A surface that mixes positive charges with exposed nonpolar side chains poses a double problem: a binder has to cover the greasy parts while compensating any charged or polar group that it strips of water. The site considered here, on profilin from Trichomonas vaginalis, is such a surface, and the binder is a nanobody.

Target sequence: MSAPTIETVKQSNPDWQNFVLFTEDGTNLLSTTEVKPEEITTWLGLFKDFDETIKAGLTYDGVHYHVHRFYDGLLYGRADPNIKKTNGFCLIKSQRSAEKKPIVLLFTFDLPATTARLVPAANKYLESVKEQFQ

Starting nanobody: QVQLQESGGGLVQPGGSLRLSCAASGSLSNIIMLGWYRQAPGKQRELVAAIISNGSIKYADSVKGRFTISRDNAKNTVYLQMNSLKPEDTAVYYCTAIDLIDDREYWGQGTQVTVSS

Here is the predicted structure of the unmutated complex.
């Protein structure tokens, strides 16, 4: 089976505004926006320490997000509505079969979409396609 | 916790008007969206209109120009003014609210709107 494309990912996930798929070793696999290597390194670091991550937040595509939930391999939150942004993000890491580095998904969305609906769906989607990427 | 109570539904002829109200109570300081969804028989629930904490208002394409959402902050009440009603607007209308921190969704019990001759 061939790896998903930007188009097929968007068709499967119509509520996502933008996304980045990358490996734990920093390889950009697929993205809807331009992504610098240092951004990927920074996002990978967000899985490491709760206090540092809550303090730092996540920045992507010119938007700064507060992290509201921090779980092993899963972060999500929203931008600060007091600065007129209500966008949300989710960052998910998933292990893959032997010989493949873990895959990481960053995606963004906005109201009326919610993490209560999108995070479980995104996890199921990522699990179904993760082995199709190199 | 947030509690939502809808009112104002009923039977109306095509071309008529209704005004729905949704009274919100409880812990409202983290609410980032107040809005209306509807569900017609056999259809999926769909967004009708929403007021977002950043000042934005969103409408479904099918209701633009006919429906107006507004809010009275003093009464913690959101309204849906529905004009030029059509039979396809027949549905149960639900008030909804979204919490910032957990994206928790709160729903009212719904109010029936029936547009029929």
């Amino acid at each position: 089976m061939s790896a998903p494309t930007i188009e097929t990912v968007k068709q499967s996930n119509p509520d996502w505004q933008n996304f980045v798929l990358f490996t734990e070793d920093g390889t950009n696999l697929l993205s809807t926006t331009e992504v610098k290597p240092e951004e990927i390194t920074t996002w990978l670091g967000l899985f490491k320490d709760f206090d540092e991550t809550i303090k730092a937040g996540l920045t992507y595509d010119g938007v700064h997000y507060h992290v509201h939930r921090f779980y092993d391999g899963l972060l999500y939150g929203r931008a600060d509505p007091n600065i007129k942004k209500t966008n949300g993000f989710c960052l998910i890491k998933s292990q893959r079969s032997a010989e493949k580095k873990p895959i990481v998904l960053l995606f963004t969305f906005d109201l009326p979409a919610t993490t209560a609906r999108l995070v479980p769906a995104a996890n199921k989607y990522l699990e179904s396609v993760k082995e199709q990427f190199q | 916790q947030v509690q939502l109570q809808e009112s104002g539904g009923g039977l109306v002829q095509p071309g008529g008007s209704l005004r729905l109200s949704c009274a919100a109570s409880g812990s409202l300081s983290n609410i980032i969206m107040l809005g209306w969804y509807r569900q017609a028989p056999g259809k999926q629930r769909e967004l009708v209109a929403a007021i977002i904490s950043n000042g934005s208002i969103k409408y479904a394409d099918s209701v633009k120009g006919r429906f107006t959402i507004s809010r009275d902050n003093a009464k913690n009440t959101v309204y849906l003014q529905m004009n030029s009603l059509k039979p396809e607007d027949t549905a149960v209308y639900y008030c909804t609210a979204i919490d910032l921190i957990d994206d928790r969704e709160y729903w009212g019990q719904g109010t029936q709107v029936t547009v029929s001759s």

All structures and changes in binding are computed, and none is measured. Numbering is sequential along each chain and follows no antibody scheme. Each variant alters the current lead, the best nanobody so far, and is compared with it.

Should isoleucine 32 to valine and aspartate 103 to valine go into affinity maturation together? The binder's Ile32, in CDR1, rests against target Arg78, Pro81 and Leu111. Its Asp103, in CDR3, forms a salt bridge with target Arg78, touches Thr114 and hydrogen-bonds to Thr115.

No; predicted binding is far weaker, and no reliable binding geometry emerges. Losing the aspartate's polar bonds is a plausible cause, but the two effects cannot be separated.

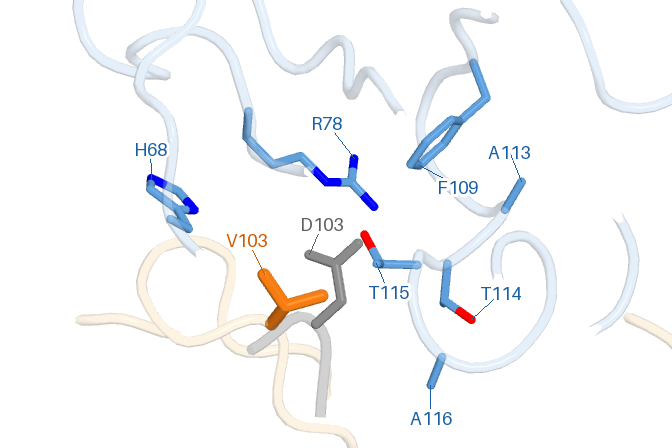
Aspartate 103 to valine, with the old side chain gray, the new one orange, and target residues including Arg78, Thr114 and Thr115 blue. Only one of the repeated predictions is pictured each time, with dashes for its possible hydrogen bonds; the description keeps to bonds found in a majority of the models.

Should lysine 58 to alanine be avoided? This CDR2 lysine donates a hydrogen bond to the backbone of target Leu111.

Yes, predicted binding drops. The nanobody's placement becomes uncertain, perhaps because alanine's methyl group cannot supply that bond.

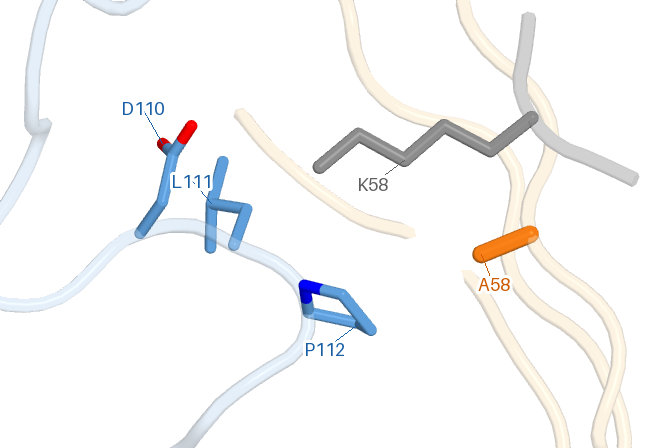
Lysine 58 to alanine beside target Asp110, Leu111 and Pro112.

Does aspartate 103 to glutamate make the binder stickier? The aspartate engages target Arg78, Thr114 and Thr115.

No, it is predicted to be far less sticky, with no dependable model of the complex. Since the charge is unchanged, the extra methylene probably puts the carboxylate out of register with its partners.

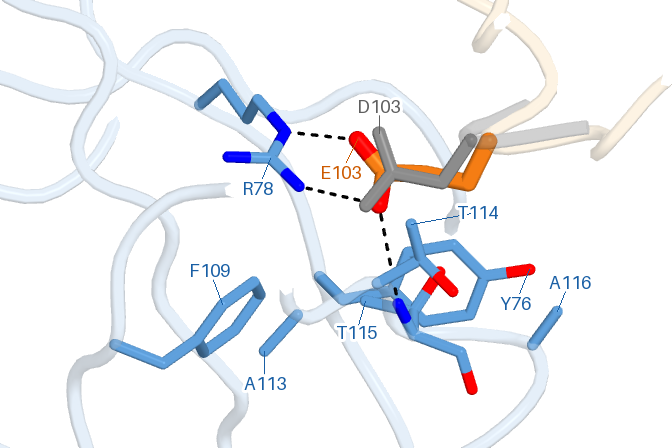
Aspartate 103 to glutamate among target Arg78, Thr114 and Thr115.

Does aspartate 102 to glutamate improve binding? This CDR3 aspartate forms a salt bridge with target Arg69.

Yes, an improvement is predicted, and the variant becomes the current lead. The new glutamate only grazes target Arg69, so the contacts do not explain the gain.

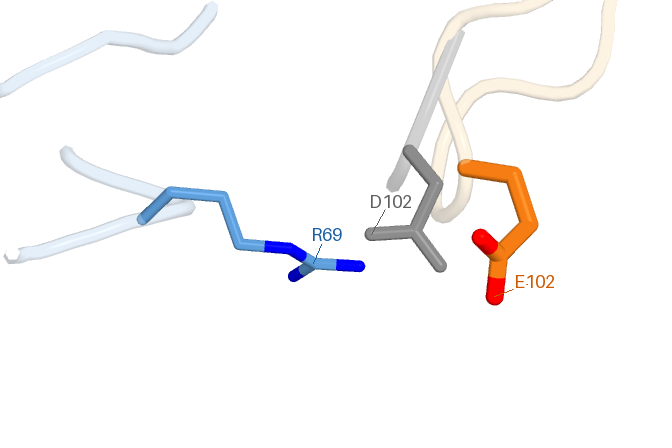
Aspartate 102 to glutamate near target Arg69.

Is complex formation favored or disfavored by isoleucine 32 to tyrosine with asparagine 54 to aspartate? In the current lead, the isoleucine touches target Arg78 and Leu111, and the CDR2 asparagine lies against target Lys84.

Strongly favored, in the prediction, and both substitutions join the current lead. Binder Tyr32 contacts target Pro81, Thr86 and Leu111 and hydrogen-bonds to the Pro81 backbone, while binder Asp54 forms a salt bridge with target Lys84.

The nanobody also shifts. Its Tyr37 meets target Pro112, its Ser56 hydrogen-bonds to target Lys84, and its Asp103 backbone bonds to target Thr114. Its Met33 leaves target Pro112, and its Ile52 and Ile98 leave target Leu111. The added bonds probably outweigh the lost packing, though neither substitution can be credited alone.

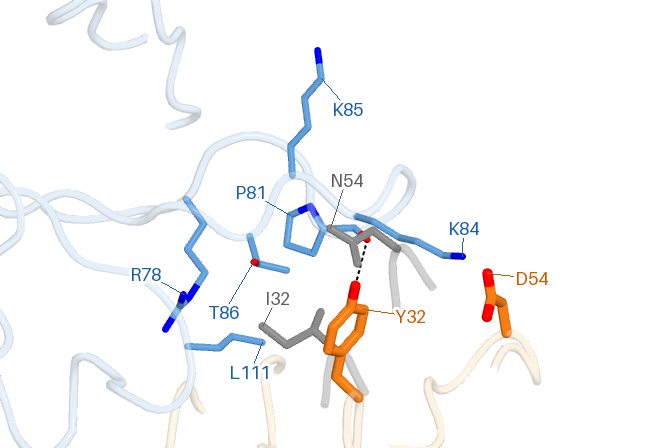
Isoleucine 32 to tyrosine and asparagine 54 to aspartate, with target Pro81, Lys84, Thr86 and Leu111.

Does threonine 96 to asparagine with glutamate 105 to aspartate enhance affinity over the current lead? In CDR3, the threonine has no lasting target contact, while the glutamate lies against target Thr114 and Arg117, hydrogen-bonding to the first and pairing with the charge of the second.

No, predicted affinity is greatly diminished. Binder Asn96 brushes target Pro112, and binder Ile98 regains target Leu111. Binder Asp105 keeps the salt bridge but loses the packing against target Arg117 and the side-chain bond to the Thr114 backbone. Shorter reach may be responsible, although the asparagine could contribute.

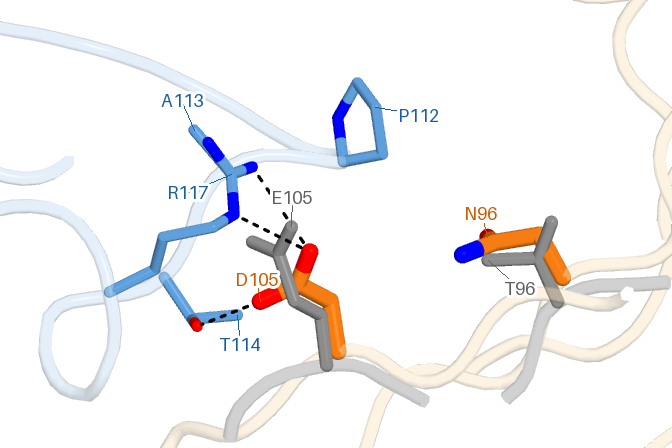
Threonine 96 to asparagine and glutamate 105 to aspartate near target Pro112, Thr114 and Arg117.

Should isoleucine 101 to leucine with aspartate 103 to tyrosine enter affinity maturation? The isoleucine scarcely reaches target Arg69, while the aspartate now holds both target Arg78 and the stretch from Thr114 to Ala116.

No; the pair is predicted to undermine binding severely, and no convincing complex forms. A bulky, neutral ring probably cannot replace the compact carboxylate, though the leucine's share is unknown.

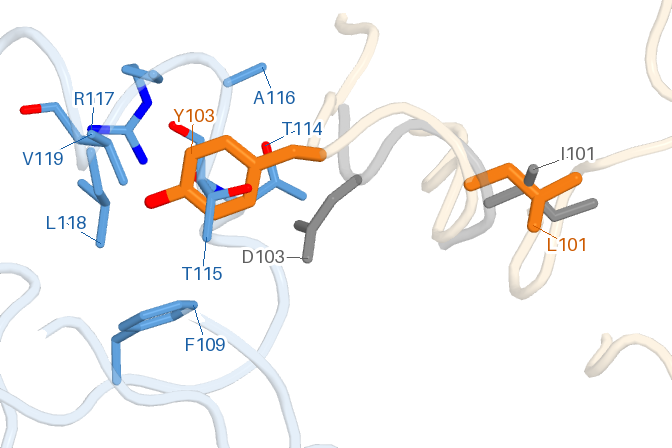
Isoleucine 101 to leucine and aspartate 103 to tyrosine, laid onto the earlier design's pose near target Thr114, Thr115 and Ala116.

Should leucine 100 to histidine with aspartate 103 to histidine be avoided? The CDR3 leucine leans on target Arg78 and Pro81, and the aspartate pairs with that same arginine.

Yes, computed binding drops sharply, leaving the new contacts uncertain. Histidine is more polar than leucine and lacks aspartate's negative charge, so both positions may suffer.

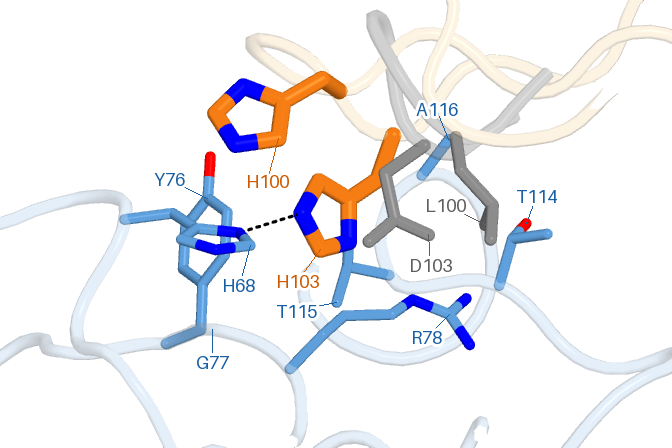
Leucine 100 to histidine and aspartate 103 to histidine, with target His68, Arg78 and Thr115.

Does serine 56 to aspartate make the nanobody stickier? This CDR2 serine hydrogen-bonds to target Lys84.

No, it is predicted to be about equally sticky, so serine stays. The aspartate forms a salt bridge with target Lys84, but that lysine already has binder Asp54 as a partner, and a second acid may only just repay the cost of shedding water.

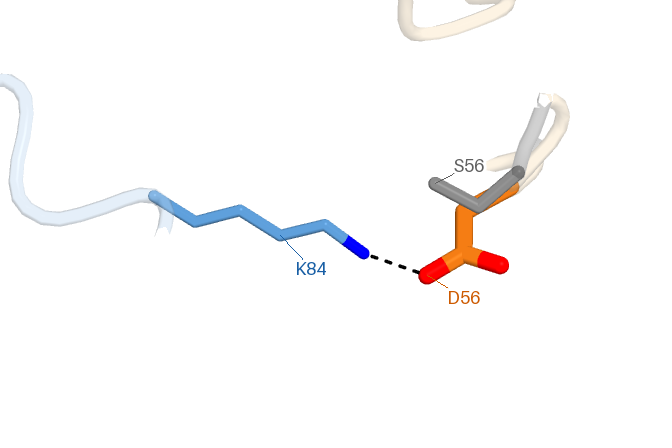
Serine 56 to aspartate beside target Lys84.

Is leucine 100 to threonine with aspartate 103 to tyrosine an improvement? The leucine covers target Arg78 and Pro81, while the aspartate links target Arg78 with Thr114 through Ala116.

No, it is a large predicted regression, without a trustworthy binding geometry. Reduced nonpolar cover and the missing salt bridge could each contribute.

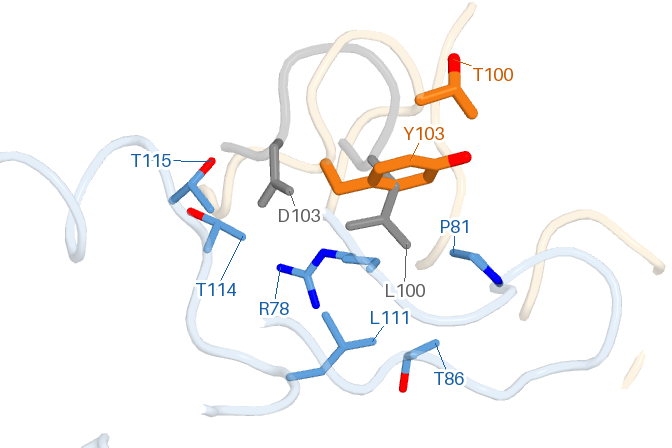
Leucine 100 to threonine and aspartate 103 to tyrosine, laid onto the earlier design's pose near target Arg78, Pro81 and Thr115.

Does leucine 100 to tyrosine with glutamate 105 to valine favor or disfavor the complex? The leucine sits against target Arg78 and Pro81, and the glutamate bonds to target Thr114 and Arg117.

The complex is heavily disfavored in the calculation, and its arrangement is unresolved. Valine cannot make the glutamate's side-chain bonds, and tyrosine may crowd the leucine's space; either could explain the loss.

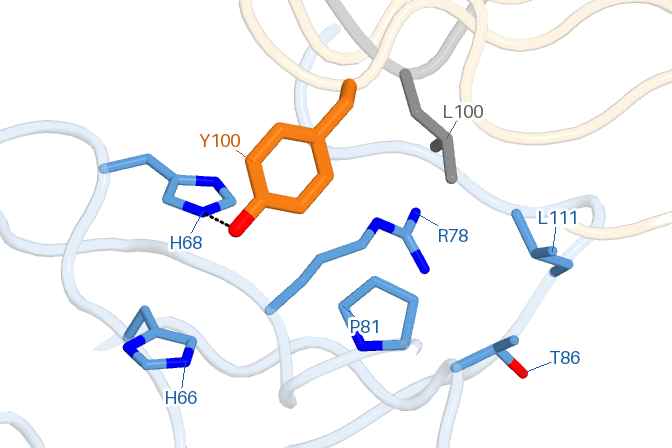
Leucine 100 to tyrosine among target His68, Arg78 and Pro81.

Does the tyrosine 32 to serine variant show enhanced affinity? The tyrosine spans target Pro81, Thr86 and Leu111 and bonds to the Pro81 backbone.

No, expected affinity is much diminished, and the nanobody cannot be placed reliably. Serine keeps a hydroxyl, which suggests that the ring matters, both as a packing surface and as a spacer carrying that hydroxyl to the target.

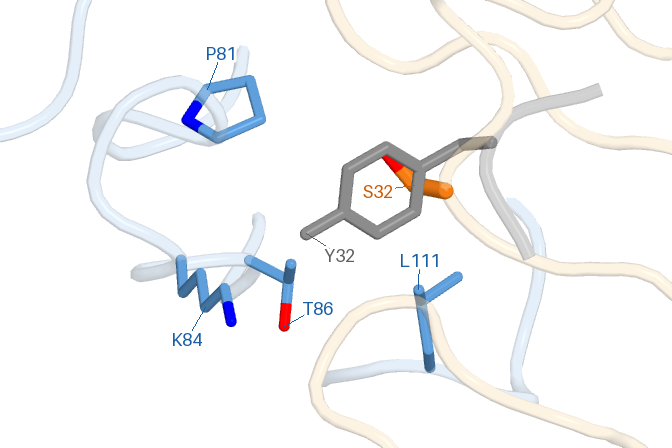
Tyrosine 32 to serine near target Pro81, Thr86 and Leu111.

Do aspartate 103 to tyrosine and glutamate 105 to phenylalanine belong together in affinity maturation? These acids pair with target Arg78 and Arg117 respectively, and both contact Thr114.

No; modelled binding is far poorer, with no settled complex. Aromatic rings can stack against arginine, but here they apparently cannot make up for the lost salt bridges and hydrogen bonds.

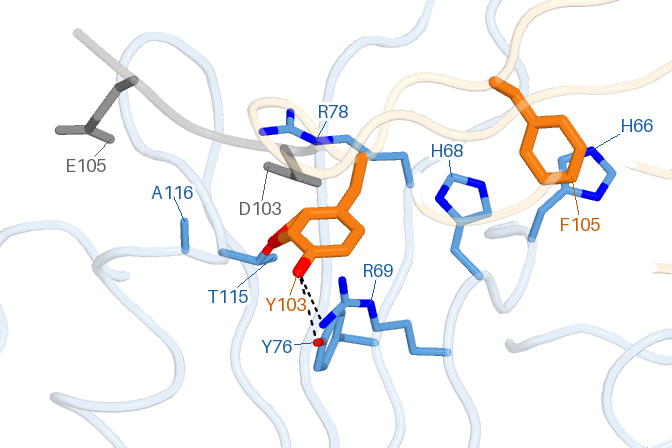
Aspartate 103 to tyrosine and glutamate 105 to phenylalanine, with target Arg78, Thr115 and Ala116.

Should glutamate 105 to glutamine be avoided? The glutamate hydrogen-bonds to target Thr114 and forms a salt bridge with target Arg117.

Yes, predicted binding falls steeply, and no new contacts can be assigned with confidence. Glutamine retains the length and can still hydrogen-bond, so the missing negative charge is the likely cause.

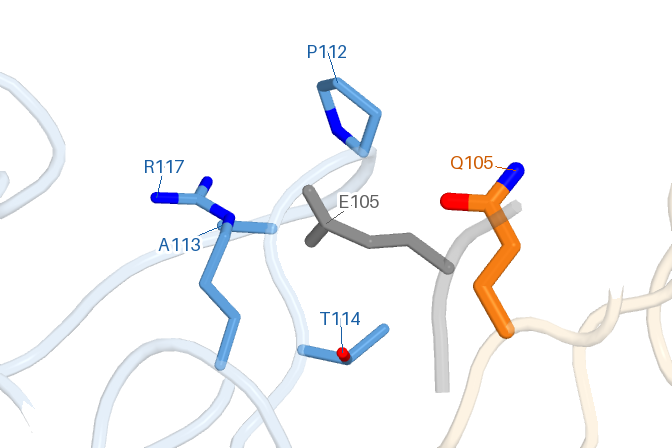
Glutamate 105 to glutamine beside target Thr114 and Arg117.

Does tyrosine 32 to leucine with aspartate 54 to glycine make the binder stickier? The tyrosine engages target Pro81, Thr86 and Leu111, and the aspartate pairs with target Lys84.

No, it is computed to be much less sticky. Binder Leu32 contacts target Arg78, Pro81 and Leu111 without a hydrogen bond, and binder Gly54 only skims target Pro81, Asn82 and Lys84. The nanobody shifts, bringing its Ile52 onto target Leu111 and its Ile98 onto target Thr114, while its Ser56 and Glu105 lose side-chain hydrogen bonds to target Lys84 and Thr114 respectively. The new packing seems a poor exchange for the polar bonds.

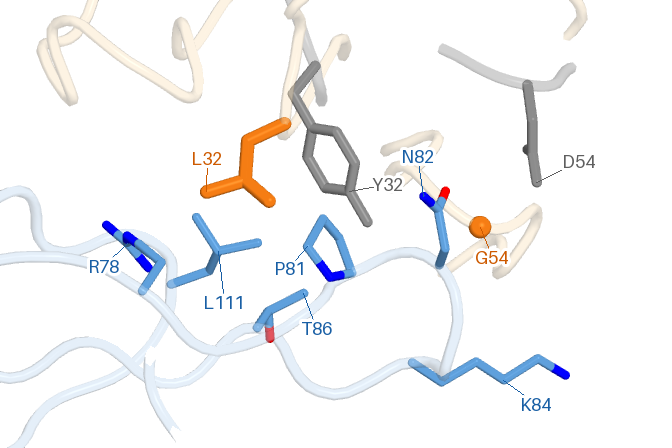
Tyrosine 32 to leucine and aspartate 54 to glycine near target Arg78, Pro81, Lys84 and Leu111.

The best design overall carries isoleucine 32 to tyrosine, asparagine 54 to aspartate and aspartate 102 to glutamate. It is predicted to bind far better than the starting nanobody, through a confidently modelled interface.

Its sequence: QVQLQESGGGLVQPGGSLRLSCAASGSLSNIYMLGWYRQAPGKQRELVAAIISDGSIKYADSVKGRFTISRDNAKNTVYLQMNSLKPEDTAVYYCTAIDLIEDREYWGQGTQVTVSS

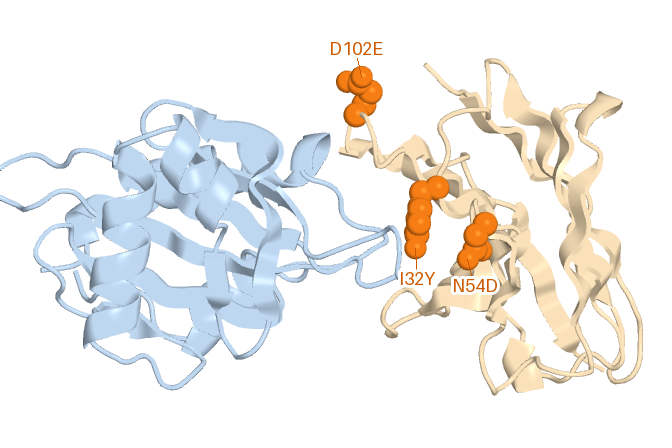
The whole final complex, with the target pale blue, the binder pale orange and the side chains that differ from the start as orange spheres.

Against this target, the predictions favor acids of particular lengths in CDR3: binder Asp103 for target Arg78 and the Thr114 to Ala116 stretch, and binder Glu105 for target Thr114 and Arg117. They also favor binder Tyr32 over target Pro81, together with binder Asp54 facing target Lys84, where a further acid adds no clear benefit. Glutamate is preferred at binder position 102, for unclear reasons.

Nonpolar cover comes from binder Leu100 on target Arg78 and Pro81, binder Met33 on target Leu111, and binder Tyr37, Ile98 and Trp107 around target Pro112. The binder's Leu100 seems worth keeping, although it is never changed alone, as does its Lys58, although that residue's early hydrogen bond is absent from the final interface. The predictions argue against neutralizing or resizing the acids at binder positions 103 and 105, and against giving up the ring at position 32.